# Side-chain preferences at an antibody interface with Trp repressor-binding protein

## The starting interface

The starting design is an antibody Fv whose VH and VL domains both rest against the Trp repressor-binding protein of Lactobacillus. The target sequence may represent a single domain of that protein.

Target: MKKLIAHYSWSGTTKKAAQKLAKKEGADLLEITVPGHVYELGMRQVADLAISQLDNNEYPVIAHDQVPLVSYDQIIVAAPVWSGEPAVPAYSFLNANFPGFYNSMSKKPTITAFFEV

Starting design: VH: QVQLQESGPGLVKPSQTLSLTCSFSGFSLSSSDMVAGWIRQPSGKGLEWLAHIFSNGKTHYNPSLKSRLTISKDTSKNQVSLKITSVTAADTAVYFCARLESGTRGFGSWGQGTLVTVSS VL: DIQMTQSTSSLSASVGDRVTITCRASQSILFSLNWYQQKPGKAVKLLIYFDDDLHSGVPSRFSGSGSGTDYTLTISSLQQEDFATYFCQQYLSYPFTFGQGTKLEIK

Structure prediction before any mutation:
């Protein structure tokens, strides 16, 4: 079973958890970053921004290495939880890579959420 | 040091509403990383997660009891409350409040629990 | 829902023994498993989180291990204060669920 962990980390806590999970699962790692200074804020300000972004369907631009996502049997999306929701960059990743579905002959990859509170 | 204290009625009649309150000290419910919730233990049985609430008011409920549960918070009193409607003898349990700890994803702080008996 | 099963409801052991307590999930939980200790009249205590990380202040004689659906808590040299009931709990998905508990008793 070929597994990928796509992870976004604000403080480094999720990155550490993703690395541990990758070692235990034998999974590849894919780091998601947010260009610019979008979330270089205090924790409260990040939470407030995240609520506003989700309410307005405004998703930040993200960056990650280009990998053949369809080659994996499972993709684990790891991110912090901001104000009871997954961090907004997790939504950016899902929206960019799993938009509409047209005639896919594959039931893969399975998407599993792994969110840090 | 975070401390939690449950307060409850002790005895509730069937079909009534069970109301519980958890008071926090050493931690503010206005904190952006706040997650507080309720777990119960029927006599001689295991633990059952009921609900928790985030600082922004978002809630998650155990779907097996969802229609009967309401979790809420009062930030000014530093309290979290749980209501269970239409109680039966099956709701007799020790009720714990607990804080879901940032970074561990575990309930790192628990109250000592309060027994609630639903009269026969 | 993910069911957590602790097949042993009670276990007898002596001070100094190595003790293992097992927990099985109904499906893979990606190491999203915690262990708790419960003693009568005391607040429940988080021991282990994320399968094998010790919570702050927990003695190093406690350890966790596992993979997929099968997880264990090990006490390498049992102390008098370790006689308690132990619960596993998964947090991969809602609802969060606990095992039924394993009571560790003095032999």

All structures and binding effects described here are inferred by computation, not observed by experiment. Numbering runs sequentially along each chain and follows no antibody scheme.

VH Phe54, Asn56 and Lys58, in CDR-H2, meet the target loop from Ser83 to Glu85. VH Ser32 touches target Met43, while VH Arg105 lies along target Phe115 to Val117. VL Leu30, Phe31 and Phe50 cover a partly hydrophobic surface of helix and strand, and VL Asp51, Asp52 and Asp53 pair with target Lys20 and Lys24. Each trial makes one replacement in the incumbent, the best design so far.

## CDR-H2 and the VL contact surface

The first trial, VH p.Ser55Trp, alters a CDR-H2 serine that has no stable contact with the target. Predicted binding rises relative to the starting design, and the variant becomes the incumbent. The tryptophan lies against Arg44 and Ala47 on a target helix, probably burying surface that serine cannot reach. Elsewhere, VH Phe54 picks up target Val81, and VH Arg105 trades contact with target Val117 for a salt bridge to Glu116.

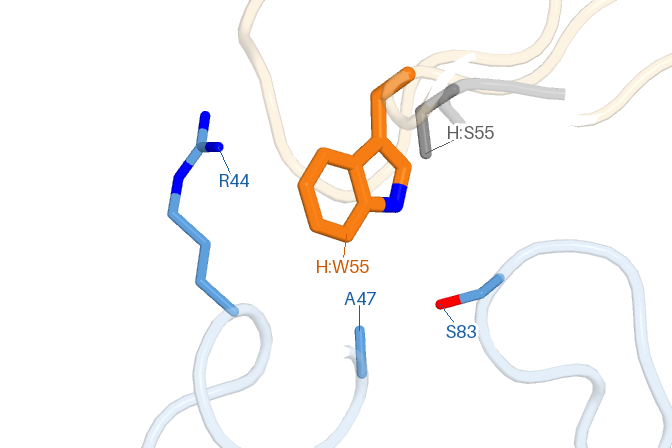
VH p.Ser55Trp, with the old side chain in gray, the new one in orange, and target Arg44, Ala47 and Ser83 in blue. Only one of the repeated predictions is pictured each time, with dashes for its possible hydrogen bonds; the description keeps to bonds found in a majority of the models.

VL p.Leu30Thr changes a CDR-L1 leucine that, in the incumbent, rests on the target strand residues Ile76 and Phe114. With this replacement, the binder is predicted to hold the target far less firmly. The variant cannot be placed reliably, so its contacts are unknown, but a shorter, more polar side chain plausibly covers this hydrophobic patch poorly.

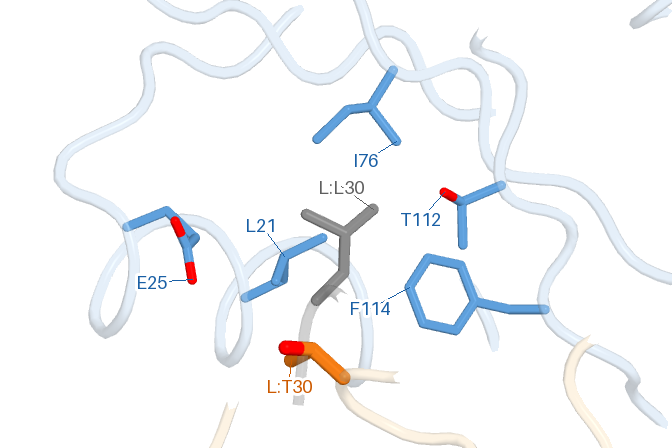
VL p.Leu30Thr beside target Leu21, Glu25, Ile76, Thr112 and Phe114.

In CDR-H2, VH p.Asn56Lys replaces an asparagine that touches and hydrogen-bonds to target Ser83. This binder is expected to bind more avidly than the incumbent, and it takes over that role. The lysine stays against target Ser83 while reaching Ile51 and forming a salt bridge with Asp48. Contact with Ser83 is also gained by VH Phe54 and lost by VH Lys58. Length and positive charge together probably let the new residue engage the helical aspartate.

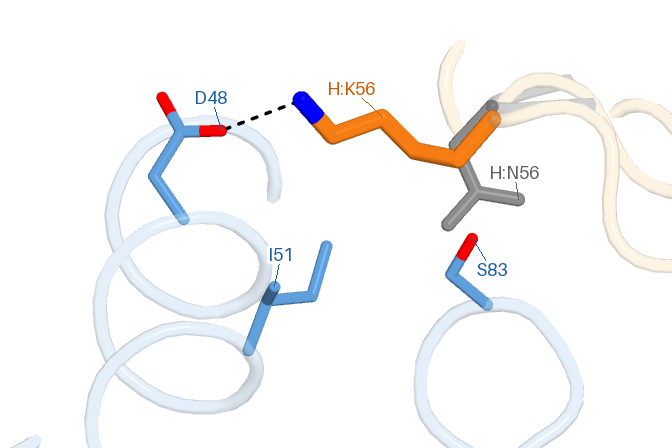
VH p.Asn56Lys with target Asp48, Ile51 and Ser83.

VL p.Asp52Gly acts on a CDR-L2 aspartate that forms salt bridges with target Lys20 and Lys24. The modelled grip on the target loosens sharply. Glycine makes no lasting contact, and VL Phe50 loses both its packing against target Ala17 and its backbone hydrogen bond to Lys20. VL Asp51 now pairs with target Lys20 and leans on Lys24, apparently without making up for the missing charge or for a possibly more flexible loop.

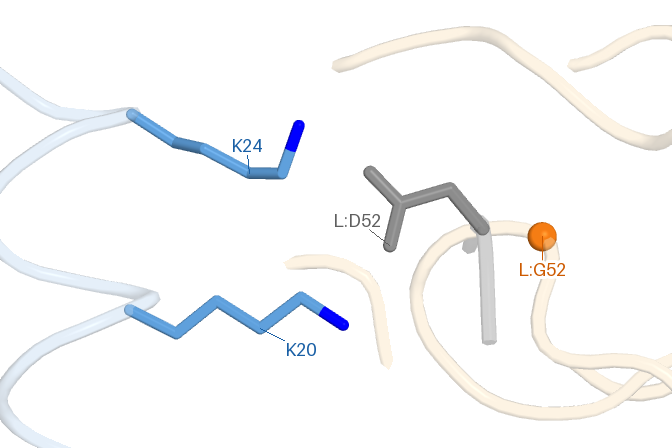
VL p.Asp52Gly with target Lys20 and Lys24.

## CDR-H3 and CDR-H1

VH p.Ser102Gly concerns a CDR-H3 serine that only grazes target Val117. As far as predicted binding goes, the replacement is about neutral, and the incumbent stays. Glycine brushes target Phe115 just as lightly, which suggests that the serine side chain contributes little.

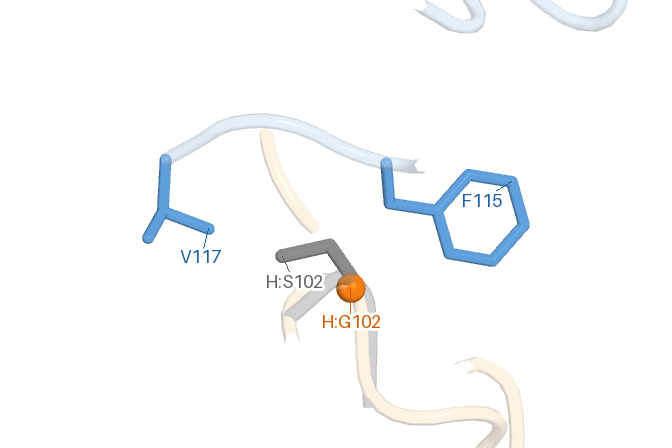
VH p.Ser102Gly near target Phe115 and Val117.

VH p.Arg105Glu reverses the charge of a CDR-H3 residue that lies against target Glu116 and hydrogen-bonds to the backbone of Phe115. Computed binding is essentially flat against the incumbent, so arginine is retained. Glutamate also bonds to that backbone, and it settles against target Phe114 and Phe115. A long polar side chain of either charge seems to serve here.

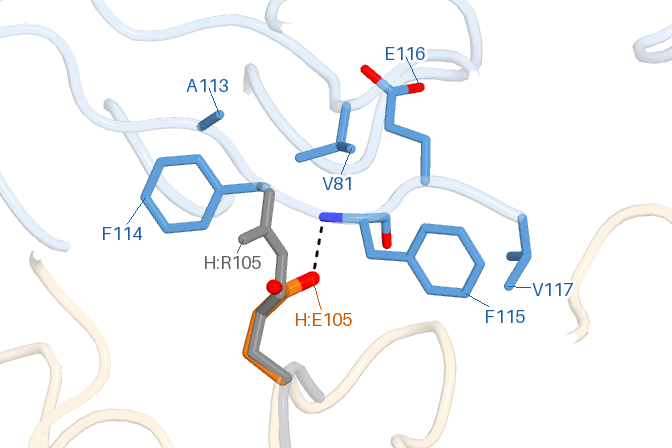
VH p.Arg105Glu with target Val81 and the stretch from Ala113 to Val117.

In CDR-H1, VH p.Ser30Trp replaces a serine linked to target Arg44 by a backbone hydrogen bond. With tryptophan, the modelled binder holds the target less firmly, and the variant is set aside. The bond persists and nothing new is touched, so the contacts do not explain the decline. The large ring may simply be awkward to accommodate.

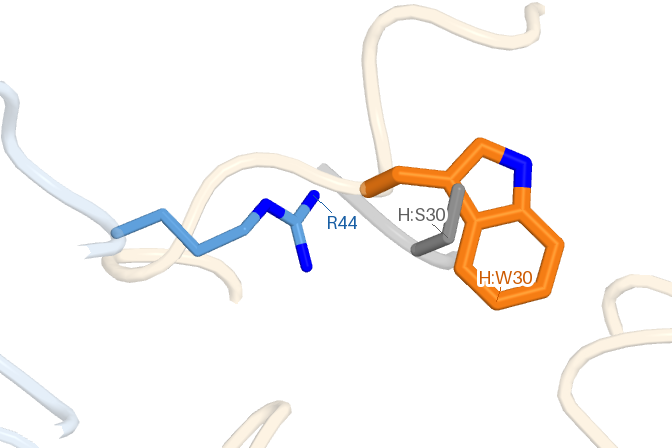
VH p.Ser30Trp beside target Arg44.

## The VL loops along the Lys20 and Lys24 helix

VL p.Phe50Trp enlarges a CDR-L2 residue that sits against target Ala17, Lys20 and Phe114, with a backbone hydrogen bond to Lys20. The variant is predicted to bind far less avidly than the incumbent. Tryptophan still touches Ala17 and Lys20, but the Phe114 contact and the hydrogen bond disappear. Further away, VH Ser32 leaves target Met43 and VH Lys58 meets target Ser83, suggesting that the larger ring shifts the seating of the Fv.

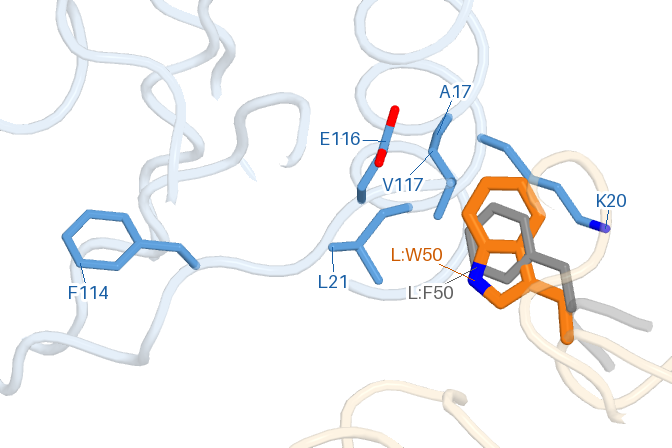
VL p.Phe50Trp among target Ala17, Lys20, Leu21, Phe114, Glu116 and Val117.

VL p.Phe50Pro exchanges the same phenylalanine, with its contacts to target Ala17, Lys20 and Phe114, for a small cyclic residue. The predicted grip loosens greatly. No dependable arrangement of the complex emerges, so any explanation is tentative: proline removes the aromatic surface and may distort the backbone leading into the VL aspartates.

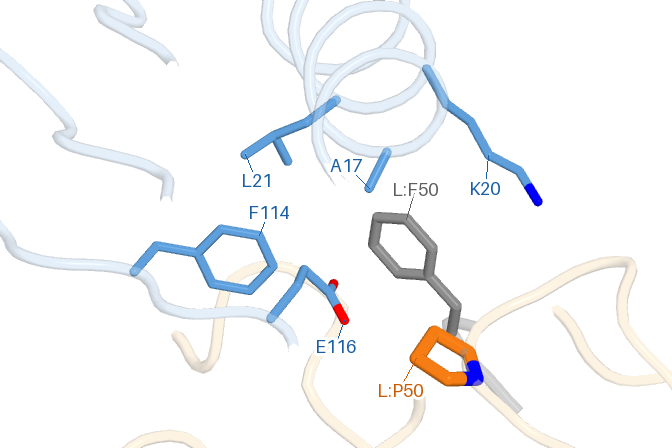
VL p.Phe50Pro with target Ala17, Lys20, Leu21, Phe114 and Glu116.

In CDR-L1, VL p.Phe31Trp alters a ring lying across target Leu21, Lys24 and Glu25. For computed binding, the replacement is strongly detrimental. Tryptophan touches the same residues, so the contacts alone give no reason, although its bulk may fit poorly against the helix.

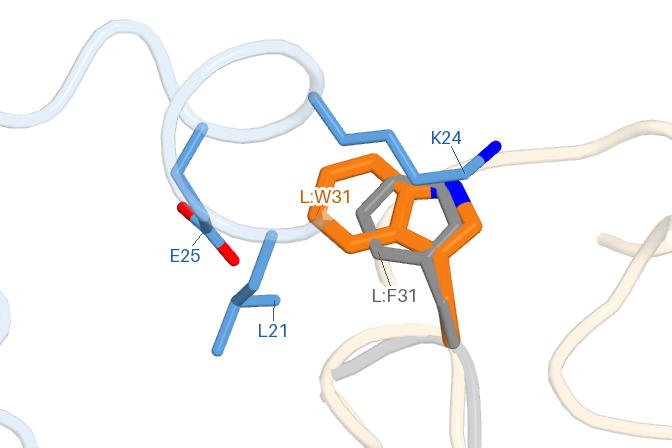
VL p.Phe31Trp with target Leu21, Lys24 and Glu25.

VL p.Asp53Gly replaces a CDR-L2 aspartate paired with target Lys20. Predicted binding drops far below that of the incumbent. Glycine has no persistent partner on the target, and the other contacts are unchanged. The lost salt bridge is the likeliest cause, perhaps compounded by greater backbone freedom.

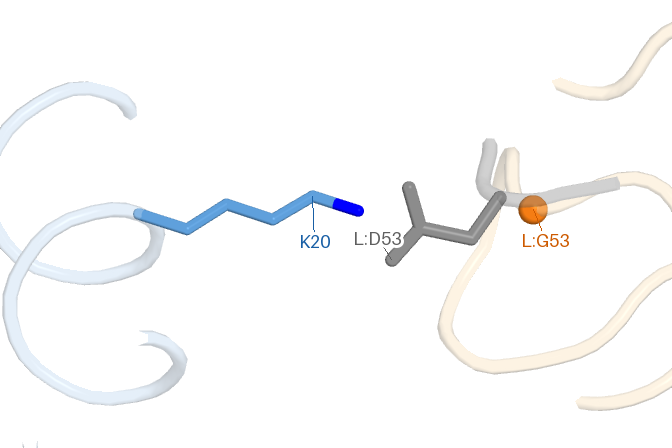
VL p.Asp53Gly beside target Lys20.

VL p.Phe31Asp puts a carboxylate where phenylalanine meets target Leu21, Lys24 and Glu25. With it, the binder is expected to hold the target much less firmly. The aspartate touches Leu21 and forms a salt bridge with Lys24, but it also sits near the negative charge of Glu25. VL Leu30, Gly66 and Leu92 gain contacts with target Leu21, Lys24 and Phe114, respectively. Repulsion and reduced hydrophobic cover probably outweigh these additions.

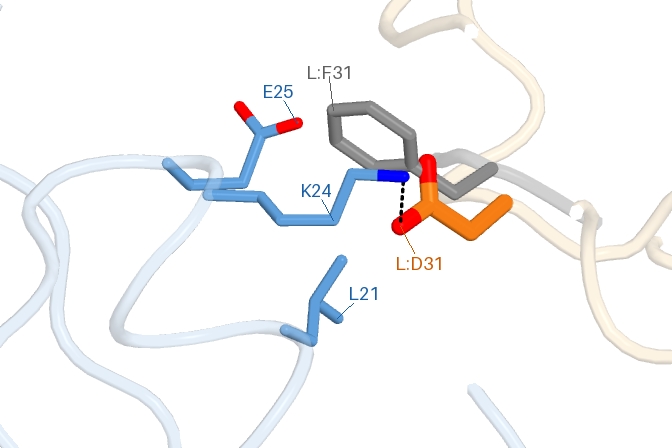
VL p.Phe31Asp with target Leu21, Lys24 and Glu25.

VL p.Phe31Ile substitutes a branched aliphatic side chain for the same ring over target Leu21, Lys24 and Glu25. This binder is predicted to bind more avidly than the incumbent, and the replacement is carried forward. Isoleucine keeps Leu21 and Lys24 and exchanges Glu25 for Lys20, while VL Leu30 also reaches target Leu21. Taken with the tryptophan and aspartate results, this suggests a site suited to a compact, nonpolar residue.

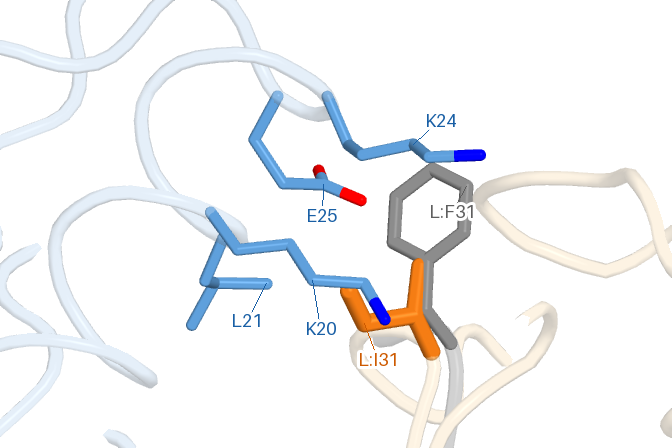
VL p.Phe31Ile with target Lys20, Leu21, Lys24 and Glu25.

VL p.Phe50Trp is then tried in the new incumbent, where the phenylalanine still meets target Ala17, Lys20 and Phe114. The modelled grip loosens, though less severely than before, and phenylalanine stays. This time tryptophan preserves those contacts and the backbone hydrogen bond to Lys20, so no lost contact explains the result. Both backgrounds are consistent with a site that fits the smaller aromatic ring more closely.

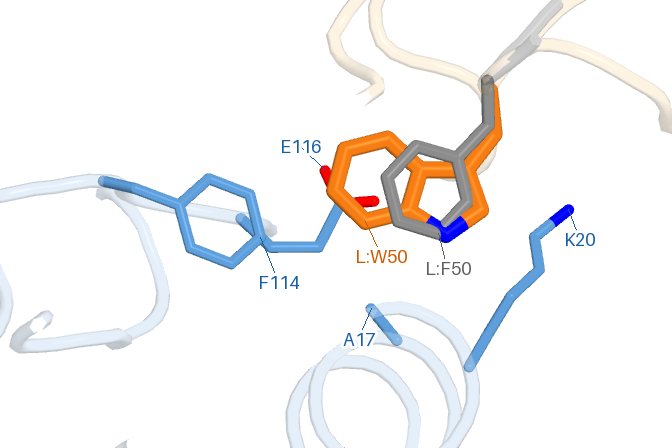
VL p.Phe50Trp with target Ala17, Lys20, Phe114 and Glu116.

## CDR-H1 beside target Arg44

VH p.Ser30Glu places an acidic residue at the serine that shares a backbone hydrogen bond with target Arg44. In terms of predicted binding, the replacement is roughly neutral, and it is not adopted. The bond remains and VL Leu92 gains contact with target Phe114, but glutamate forms no salt bridge with the arginine. The interaction here seems to rely on the backbone, with neither tested replacement adding to it.

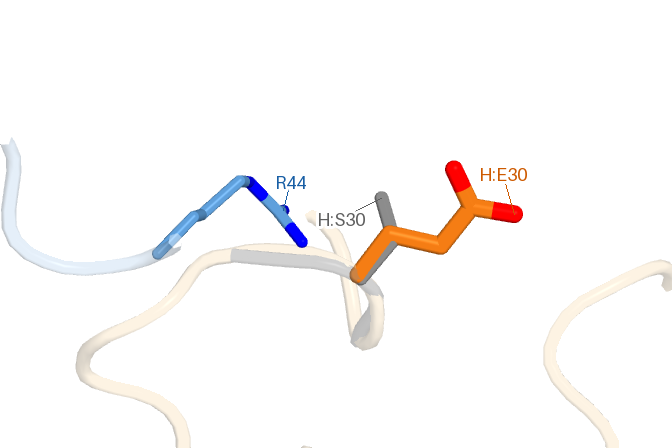
VH p.Ser30Glu beside target Arg44.

## The interface as a whole

The best design combines VH p.Ser55Trp/p.Asn56Lys with VL p.Phe31Ile. Its predicted binding is far better than that of the starting design, and its interface is modelled with confidence.

Final design: VH: QVQLQESGPGLVKPSQTLSLTCSFSGFSLSSSDMVAGWIRQPSGKGLEWLAHIFWKGKTHYNPSLKSRLTISKDTSKNQVSLKITSVTAADTAVYFCARLESGTRGFGSWGQGTLVTVSS VL: DIQMTQSTSSLSASVGDRVTITCRASQSILISLNWYQQKPGKAVKLLIYFDDDLHSGVPSRFSGSGSGTDYTLTISSLQQEDFATYFCQQYLSYPFTFGQGTKLEIK

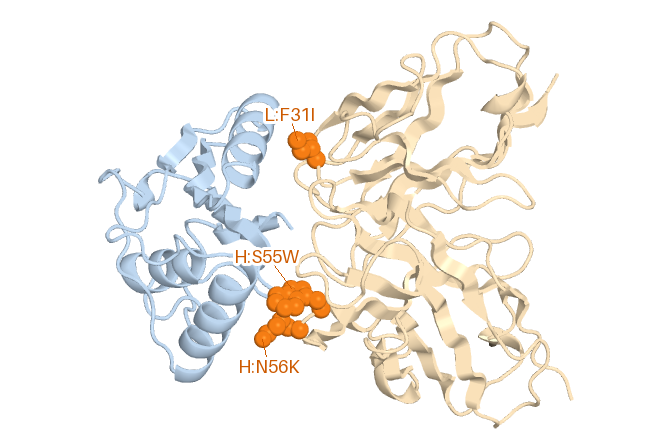
The whole final complex, with the target in pale blue, the binder in pale orange, and side chains that differ from the start as orange spheres.

On VH, the predictions favor a large aromatic residue at position 55, against target Arg44 and Ala47, and a long cationic one at 56, within reach of target Asp48. VH Phe54 and Lys58 cover the target loop from Ser83 to Glu85, although no trial varies them. VH 102 tolerates glycine and VH 30 and 105 tolerate glutamate, all without gain, whereas tryptophan at VH 30 is disfavored.

On VL, the predictions favor acidic residues facing target Lys20 and Lys24: VL Asp52 and Asp53, alongside the untested Asp51. Next to these they favor closely sized hydrophobic residues, with leucine at VL 30, isoleucine at VL 31 and phenylalanine at VL 50. The VL replacements to avoid are glycine at 52 or 53, threonine at 30, tryptophan at 31 or 50, proline at 50, and a negative charge at 31, where target Glu25 lies close.